Here is the target, a SMODS and SLOG-associating 2TM effector domain-containing protein from Yoonia rosea, or possibly one domain of it: MAALVWLLWPENLSVLSDPEPWFAFATACVFWIFTEFKTVEKSKATENDVRVARELLELHAGQFRFLLKETDLWQFISSEYYTNLGNFCDRWDREVLFFHDQQLNQQLEKLVKELSELHNKIAMNTVPVLLGGEFKTGFKQTRYVSEDEYDKLRAKSKEANSLASTAWQTLDEIVSKVRRTIPEATVKPL

And here is the 63-residue minibinder we started from: SSRIKRIIIEAKRLIRALEEVIEDLENNDDDGDDDDDDDAKKEIKYNLKQLGKLLNKLKEIAQ

Backbone model:
């Protein structure tokens, strides 16, 4: 607005007849429009990345801390932890879970691949079991199994714990980077 | 795709869960225990509900 008024307000009528001022004005408008669009696009990318970063911080403090770090997957835990793991991976596959920041998105892809491998390990070796009115999942068995079968299941659970530890390390690295590069994600939304 | 592979693995898990319920019912056929029948019904209902969720995911992929 001010630049338009200045161009159209000159004491010199020759400015209006000279094509160079009109070209400079058009160039400035194009740069201003591109700048506004880049600011809006950058702002949207930042909002998405803050939202995803907040979700990962919550998972790191809560459900994924319990599932990946604090739990021996041999034991029975609520099947909801397993369901939420699968849903997280599915949101990545549906392209609704991502970072616009490329380095963070590469780390998120690595995390999802590791979590998907863990999810498949659990799914191939367990079924949901009704215990005390709640459905639980664990490599442990409520049925009699032979010593050889017990040893195989125990080994599979150790593989799952290792996959969980690998995924936890990846999540911990993402969270560390989020705290440094997206500090607004560490504050409760208004 | 990895999404379809995950769905297939989940479906196989649910089938194994239903097979185990059926085996439990067949082995416990001496049958004074209504609590076992109620638990079997809950297990069947749960696994069928999870299967319905997987079918919805397959419908999404087919579109």
């Amino acid at each position: 607005m001010a630049a338009l008024v200045w161009l159209l307000w000159p004491e010199n009528l020759s400015v209006l007849s000279d094509p160079e001022p009109w070209f400079a004005f058009a160039t400035a408008c194009v740069f201003w429009i591109f700048t506004e669009f880049k600011t809006v696009e950058k702002s949207k990318a930042t909002e998405n990345d803050v939202r995803v970063a907040r979700e990962l911080l919550e998972l790191h403090a809560g459900q994924f801390r319990f599932l990946l770090k604090e739990t021996d997957l041999w034991q029975f835990i609520s099947s909801e932890y397993y369901t939420n793991l699968g849903n997280f991976c599915d949101r990545w596959d549906r392209e609704v879970l991502f970072f616009h920041d490329q380095q963070l998105n590469q780390q998120l892809e690595k995390l999802v691949k590791e979590l998907s491998e863990l999810h498949n390990k659990i799914a191939m070796n367990t079924v949901p079991v009704l215990l005390g009115g709640e459905f639980k999942t664990g490599f442990k068995q409520t049925r009699y199994v032979s010593e050889d079968e017990y040893d195989k299941l125990r080994a599979k659970s150790k593989e799952a714990n290792s996959l969980a530890s690998t995924a936890w390390q990846t999540l911990d690295e993402i969270v560390s980077k989020v705290r440094r590069t997206i500090p607004e994600a560490t504050v409760k939304p208004l | 795709s990895s999404r379809i592979k995950r769905i297939i693995i989940e479906a196989k898990r649910l089938i194994r869960a239903l097979e185990e319920v059926i085996e439990d019912l067949e082995n416990n056929d001496d049958d004074g225990d209504d609590d076992d029948d109620d638990d079997a019904k809950k297990e069947i209902k749960y696994n069928l509900k999870q299967l319905g969720k997987l079918l919805n995911k397959l419908k999404e992929i087919a579109q």

Nothing was measured in the lab: every structure was computed, and every effect was judged from the modelled interface.

Let's look at the site. At one end, the target's helices presented a charged patch of Asp90, Asp93 and Arg94. The middle ran past Tyr82, His119, Ala123 and Met124 to a loop carrying Thr126, Val127 and Pro128. Beyond lay Arg143 and the hydrophobic strand residues Leu130 and Phe135.

The binder's first helix spanned this surface, with Arg3 and Arg6 at the charged patch, Arg13 in the middle, and Glu20 and Glu23 at the far end. Its second helix covered the strand residues. Each mutant was built on, and compared with, the best design up to that point, which I'll call the baseline.

## Mutant 1: Glu23Gln and Glu60Arg

Glu23Gln together with Glu60Arg was predicted to bind worse. On the binder's first helix, Glu23 had formed a salt bridge with the target's Arg143, while on the second, Glu60 had only grazed the target's Arg94. Neither replacement held a steady contact, and the binder's Glu20 stopped packing against Arg143. Losing a negative charge near that arginine may have hurt, though the changes weren't separated.

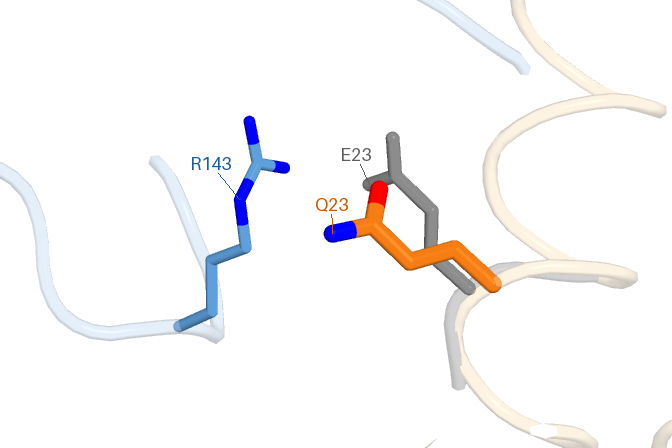
Glu23Gln near Arg143, with the old side chain in gray, the new one in orange and the target's residues in blue. The close-ups each come from a single predicted structure, whose polar contacts are dashed; the text follows the consensus of the predictions, so the two can differ.

## Mutant 2: Glu20His and Tyr46Ile

Glu20His with Tyr46Ile ranked far lower. The binder's Glu20 had paired with the target's Arg143, and Tyr46, on the second helix, had rested against the target's Pro128 and Phe135. This mutant couldn't be placed reliably, so I have no new contacts to describe. It gave up both an acid and an aromatic ring, and either might have mattered.

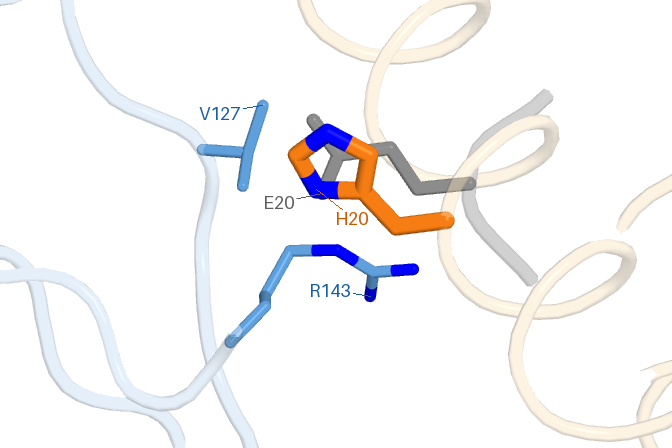
Glu20His with the target's Val127 and Arg143.

## Mutant 3: Arg13Lys

Arg13Lys brought a large predicted loss. The binder's Arg13 had packed against the target's Tyr82, Ala123, Thr126, Val127 and Pro128, hydrogen bonding to Thr137 and to both the side chain and backbone of Thr126. With lysine, no dependable binding arrangement emerged. Notice that the positive charge was kept. That suggests the site relied on arginine's flat guanidinium group, which can donate hydrogen bonds in several directions.

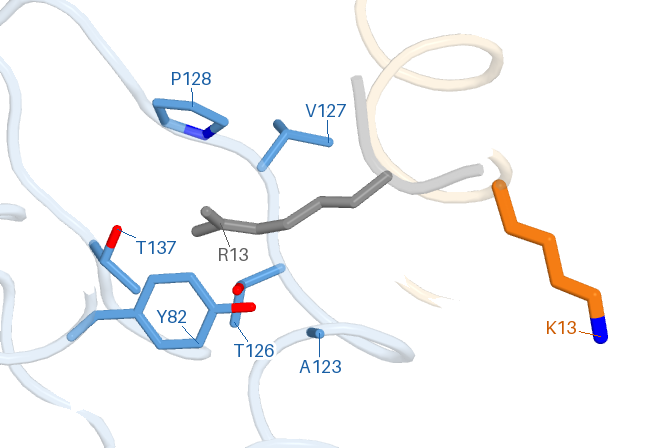
Arg13Lys, laid onto the earlier design's pose, among the target's Tyr82, Thr126, Pro128 and Thr137.

## Mutant 4: Arg3Tyr and Glu43Ile

Arg3Tyr plus Glu43Ile was predicted to boost binding. The binder's Arg3 had made a salt bridge with the target's Asp90, but sat close to the like charge of Arg94. Tyrosine packed against Asp90, Asp93 and Arg94 without that repulsion. New salt bridges appeared too, from the binder's Arg6 and Lys57 to Asp90, and from its Glu60 to Arg94.

On the second helix, Ile43 touched the target's Leu130 and Phe135 just as glutamate had, but offered a greasy side chain to a greasy surface. Either change could have helped, and both went into the new baseline.

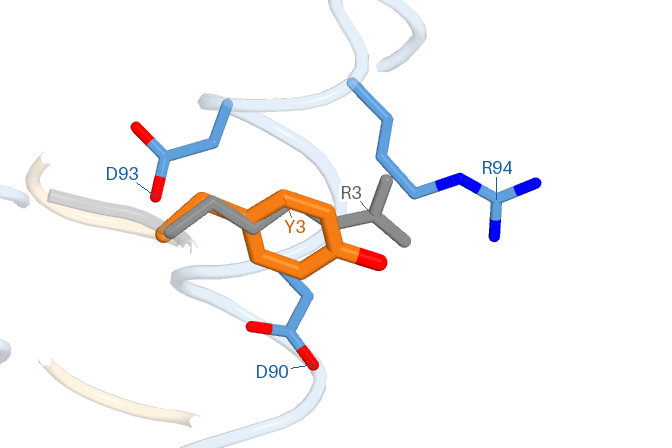
Arg3Tyr beside the target's Asp90, Asp93 and Arg94.

## Mutant 5: Lys5Tyr and Arg13Tyr

Combining Lys5Tyr with Arg13Tyr was predicted to diminish binding sharply. The binder's Lys5 had merely brushed the target's Asn120, whereas Arg13 had been bonded to the target's Thr126 and Thr137. The mutant's position on the target was uncertain. I suspect position 13, since a rigid ring could hardly reproduce arginine's bonding, but I can't clear Lys5Tyr.

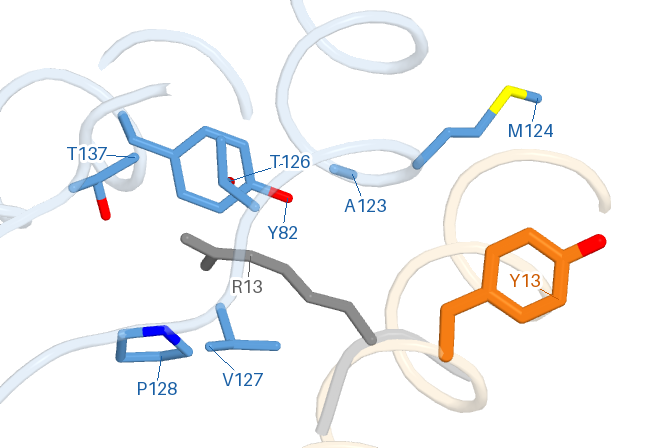
Arg13Tyr, superimposed on the earlier design's pose, with the target's Tyr82, Met124, Thr126 and Thr137.

## Mutant 6: Arg13Glu and Tyr46Glu

With Arg13Glu and Tyr46Glu, the design ranked much worse, and no convincing complex formed in the prediction. At binder position 13, a hydrogen bond donor became an acceptor of opposite charge. At position 46, an acid replaced the ring that had covered the target's Pro128 and Phe135. Both were plausible mismatches.

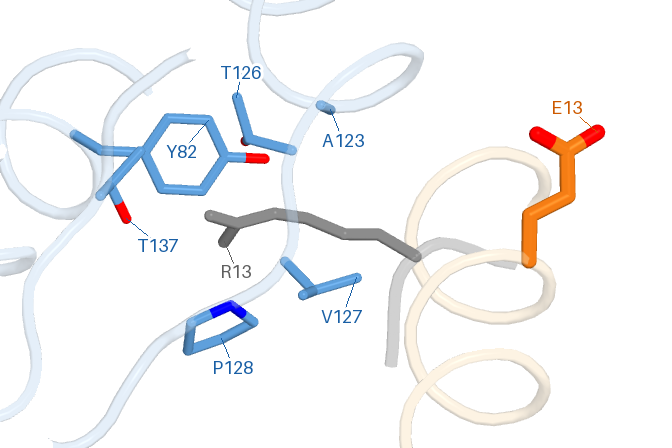
Arg13Glu, placed on the earlier design's pose, near the target's Tyr82, Thr126 and Thr137.

## Mutant 7: Ile9Leu

Ile9Leu left predicted binding about the same. Isoleucine, on the binder's first helix, had lain against the target's Asn120, Ala123 and Met124. Leucine kept Asn120 and Met124 but lost Ala123, and the binder's Arg6 dropped its hydrogen bond to the backbone of the target's Cys89. Apparently either hydrophobic shape could serve, and the baseline kept isoleucine.

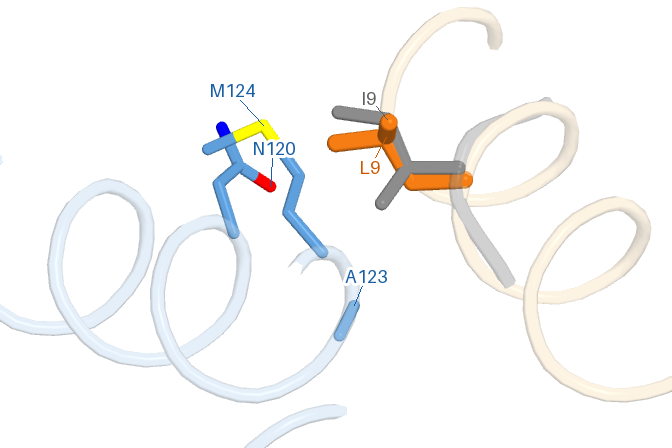
Ile9Leu against the target's Asn120, Ala123 and Met124.

## Mutant 8: Arg6Glu and Asp39Lys

Arg6Glu paired with Asp39Lys produced a steep predicted loss. The binder's Arg6 had formed salt bridges with the target's Asp90 and Asp93, hydrogen bonded to Ser116 and the Cys89 backbone, and packed against Cys89 and His119. The binder's Asp39 had simply leaned on the target's Leu130. The mutant had no trustworthy placement. An acid facing those aspartates seemed the likelier cause, although neither reversal was tried alone.

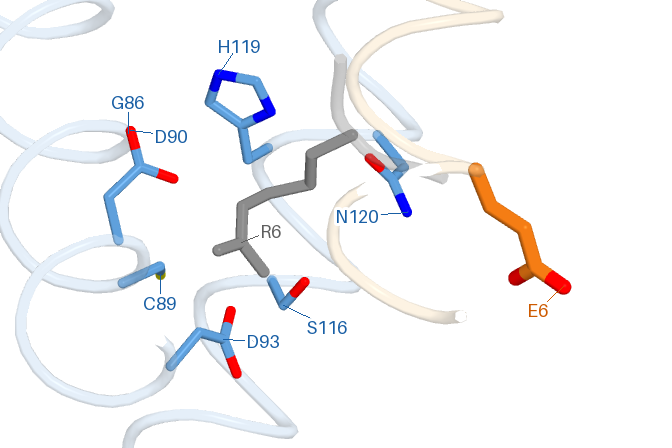
Arg6Glu, overlaid on the earlier design's pose, with the target's Cys89, Asp90, Asp93, Ser116 and His119.

## Mutant 9: Lys42Arg and Ile43Leu

Lys42Arg and Ile43Leu together ranked about level with the baseline. On the binder's second helix, Arg42 kept lysine's contact with the target's Leu130 and added a hydrogen bond to the Gly133 backbone. Leu43 still met the target's Leu130 and Phe135, and also reached Val129. So extra contacts didn't guarantee a predicted gain, and neither change was kept.

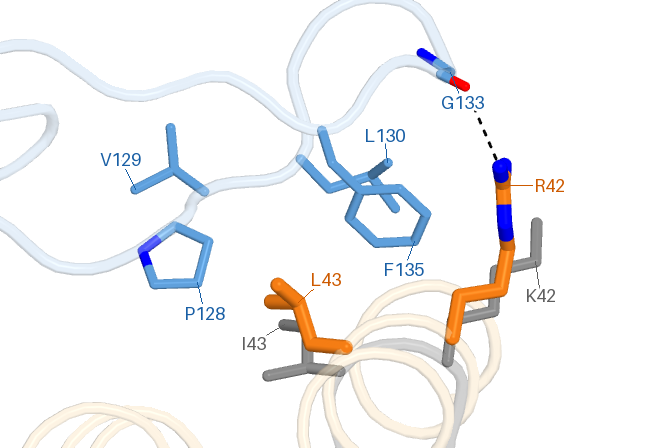
Lys42Arg and Ile43Leu beside the target's Val129, Leu130, Gly133 and Phe135.

## Mutant 10: Arg13Ser

The single change Arg13Ser was predicted to bind far worse, and left the binder's placement unresolved. Serine can hydrogen bond, but it was presumably too short to replace arginine's packing from the target's Tyr82 across to Pro128, or its reach to Thr137.

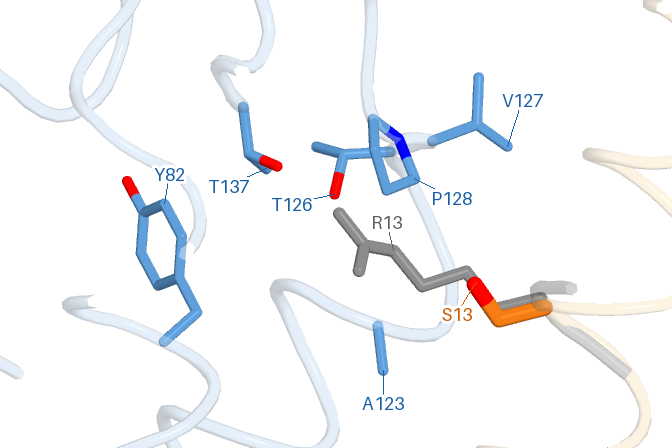
Arg13Ser with the target's Tyr82, Thr126, Pro128 and Thr137.

## Mutant 11: Leu14Asn

Leu14Asn ranked higher. Leucine, on the binder's first helix, had only skimmed the target's Pro128, and asparagine made no lasting contact. Elsewhere, the binder's Glu10 gave up its hydrogen bond and packing with the target's Tyr82 and settled against His119, while the binder's Glu60 lost its salt bridge to Arg94. These contacts didn't explain the predicted gain. Asn14 joined Tyr3 and Ile43 in the baseline.

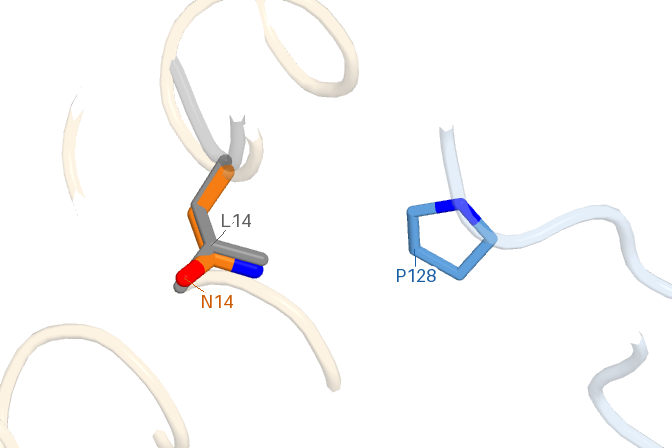
Leu14Asn near the target's Pro128.

## Mutant 12: Glu20Leu

Glu20Leu was predicted to diminish binding greatly. The binder's Glu20 had packed against the target's Val127 and formed a salt bridge with Arg143, but leucine scarcely reached either. The binder shifted, so that its Ile9 left the target's Met124 and its Arg16 lost a hydrogen bond to the Thr126 backbone. The charge pair may therefore have helped hold the whole helix in position.

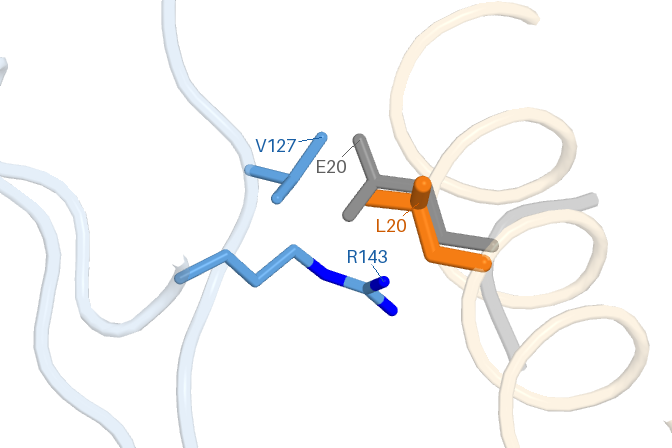
Glu20Leu with the target's Val127 and Arg143.

## Mutant 13: Ile9Leu and Arg13Ser

Ile9Leu alongside Arg13Ser ranked far below the baseline. The binder's Leu9 again touched the target's Asn120 and Met124 but missed Ala123. Ser13 retained only the hydrogen bond to the target's Thr126 backbone, losing arginine's packing and other bonds. Since Ile9Leu had been roughly neutral earlier, serine probably accounted for most of the drop.

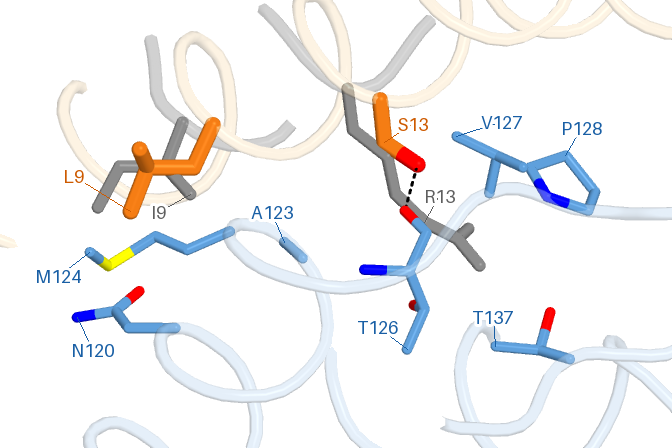
Arg13Ser and Ile9Leu along the target's Asn120, Ala123, Met124 and Thr126.

## Mutant 14: Glu10Lys and Arg13Ser

For Glu10Lys with Arg13Ser, the outcome was a large predicted loss. The binder's Glu10 had rested on the target's His119, near the like charge of Asp90, so lysine might have eased a repulsion. But Arg13's bonds to the target's loops were given up at the same time, and the prediction found no reliable fit. That told us little about lysine itself.

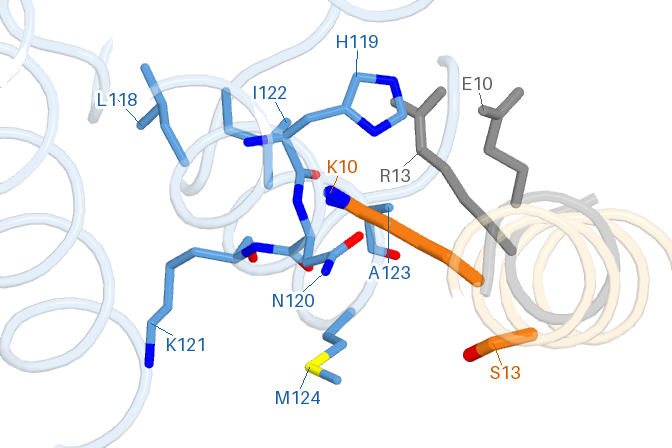
Arg13Ser and Glu10Lys, set on the earlier design's pose, near the target's His119, Asn120, Ala123 and Met124.

## Mutant 15: Arg13Ser

Arg13Ser by itself, now on the baseline containing Asn14, ranked worse. The drop was less severe than for the same change earlier, and this time the binder could be placed. Its Ser13 bonded to the target's Thr126 backbone, but replaced none of arginine's other contacts, which probably explained the predicted loss.

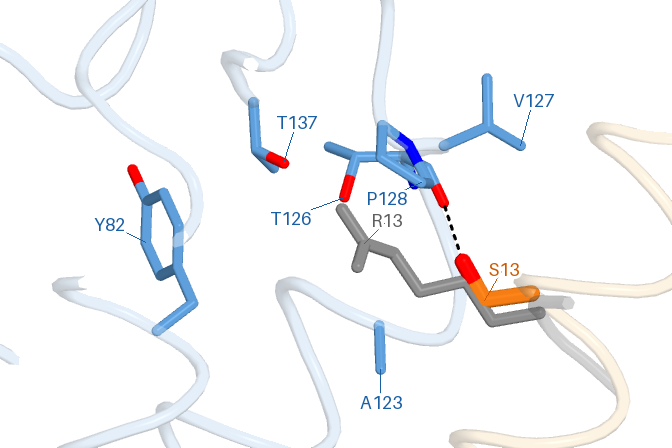
Arg13Ser among the target's Tyr82, Ala123, Thr126 and Thr137.

## Mutant 16: Arg13Ser and Glu20Leu

Putting Arg13Ser and Glu20Leu together was predicted to weaken binding severely, with no credible arrangement on the target. One change removed the arginine that gripped the target's Thr126 and Thr137, and the other removed the acid paired with its Arg143. Each had already ranked lower alone on this baseline, so both probably contributed.

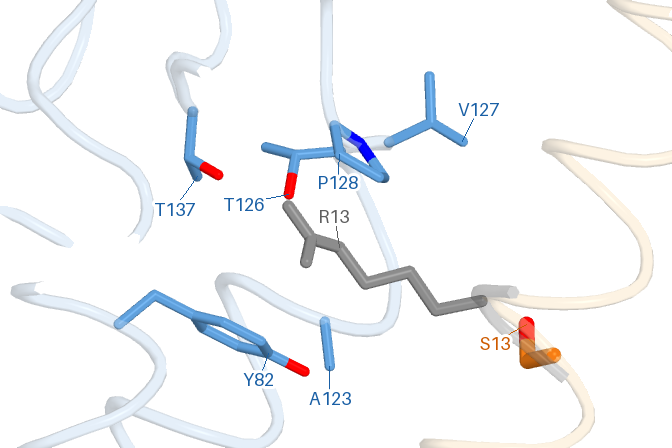
Arg13Ser, mapped onto the earlier design's pose, with the target's Tyr82, Thr126, Val127 and Thr137.

## The design and its target

The best design overall was mutant 11, carrying Arg3Tyr, Leu14Asn and Glu43Ile: SSYIKRIIIEAKRNIRALEEVIEDLENNDDDGDDDDDDDAKKIIKYNLKQLGKLLNKLKEIAQ

It ranked better than the starting design, and its interface was predicted with confidence.

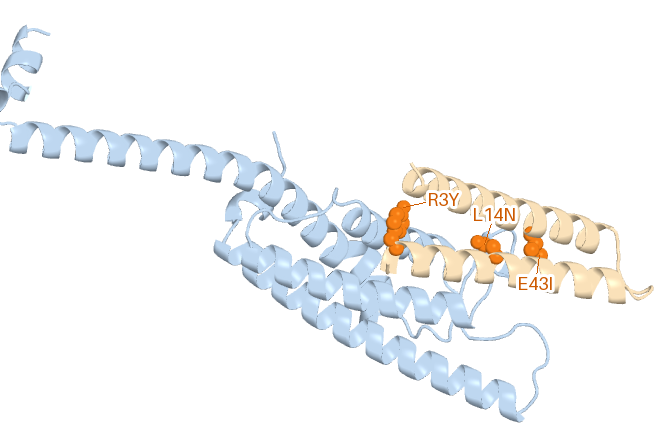
The whole final complex, with the target in pale blue, the binder in pale orange and the side chains that differ from the start as orange spheres.

So what did this target want? Above all, the predictions favored arginine at binder position 13, bonded to the target's Thr126 and Thr137, and glutamate at position 20, facing its Arg143. Even lysine couldn't stand in at 13.

They also favored a neutral aromatic at binder position 3, over the target's mixed charges, and an aliphatic residue at 43, against Leu130 and Phe135, though those arrived together. Isoleucine and leucine ranked similarly at 9, and asparagine outranked leucine at 14 for unclear reasons. The case for keeping the binder's Arg6 by the target's aspartates, Glu23 by Arg143, and Tyr46 on Pro128 and Phe135 rested only on contacts and paired changes.

On these predictions, I would avoid replacing Arg13, removing the acid at position 20, or pointing a negative charge at the target's Asp90 and Asp93 from position 6.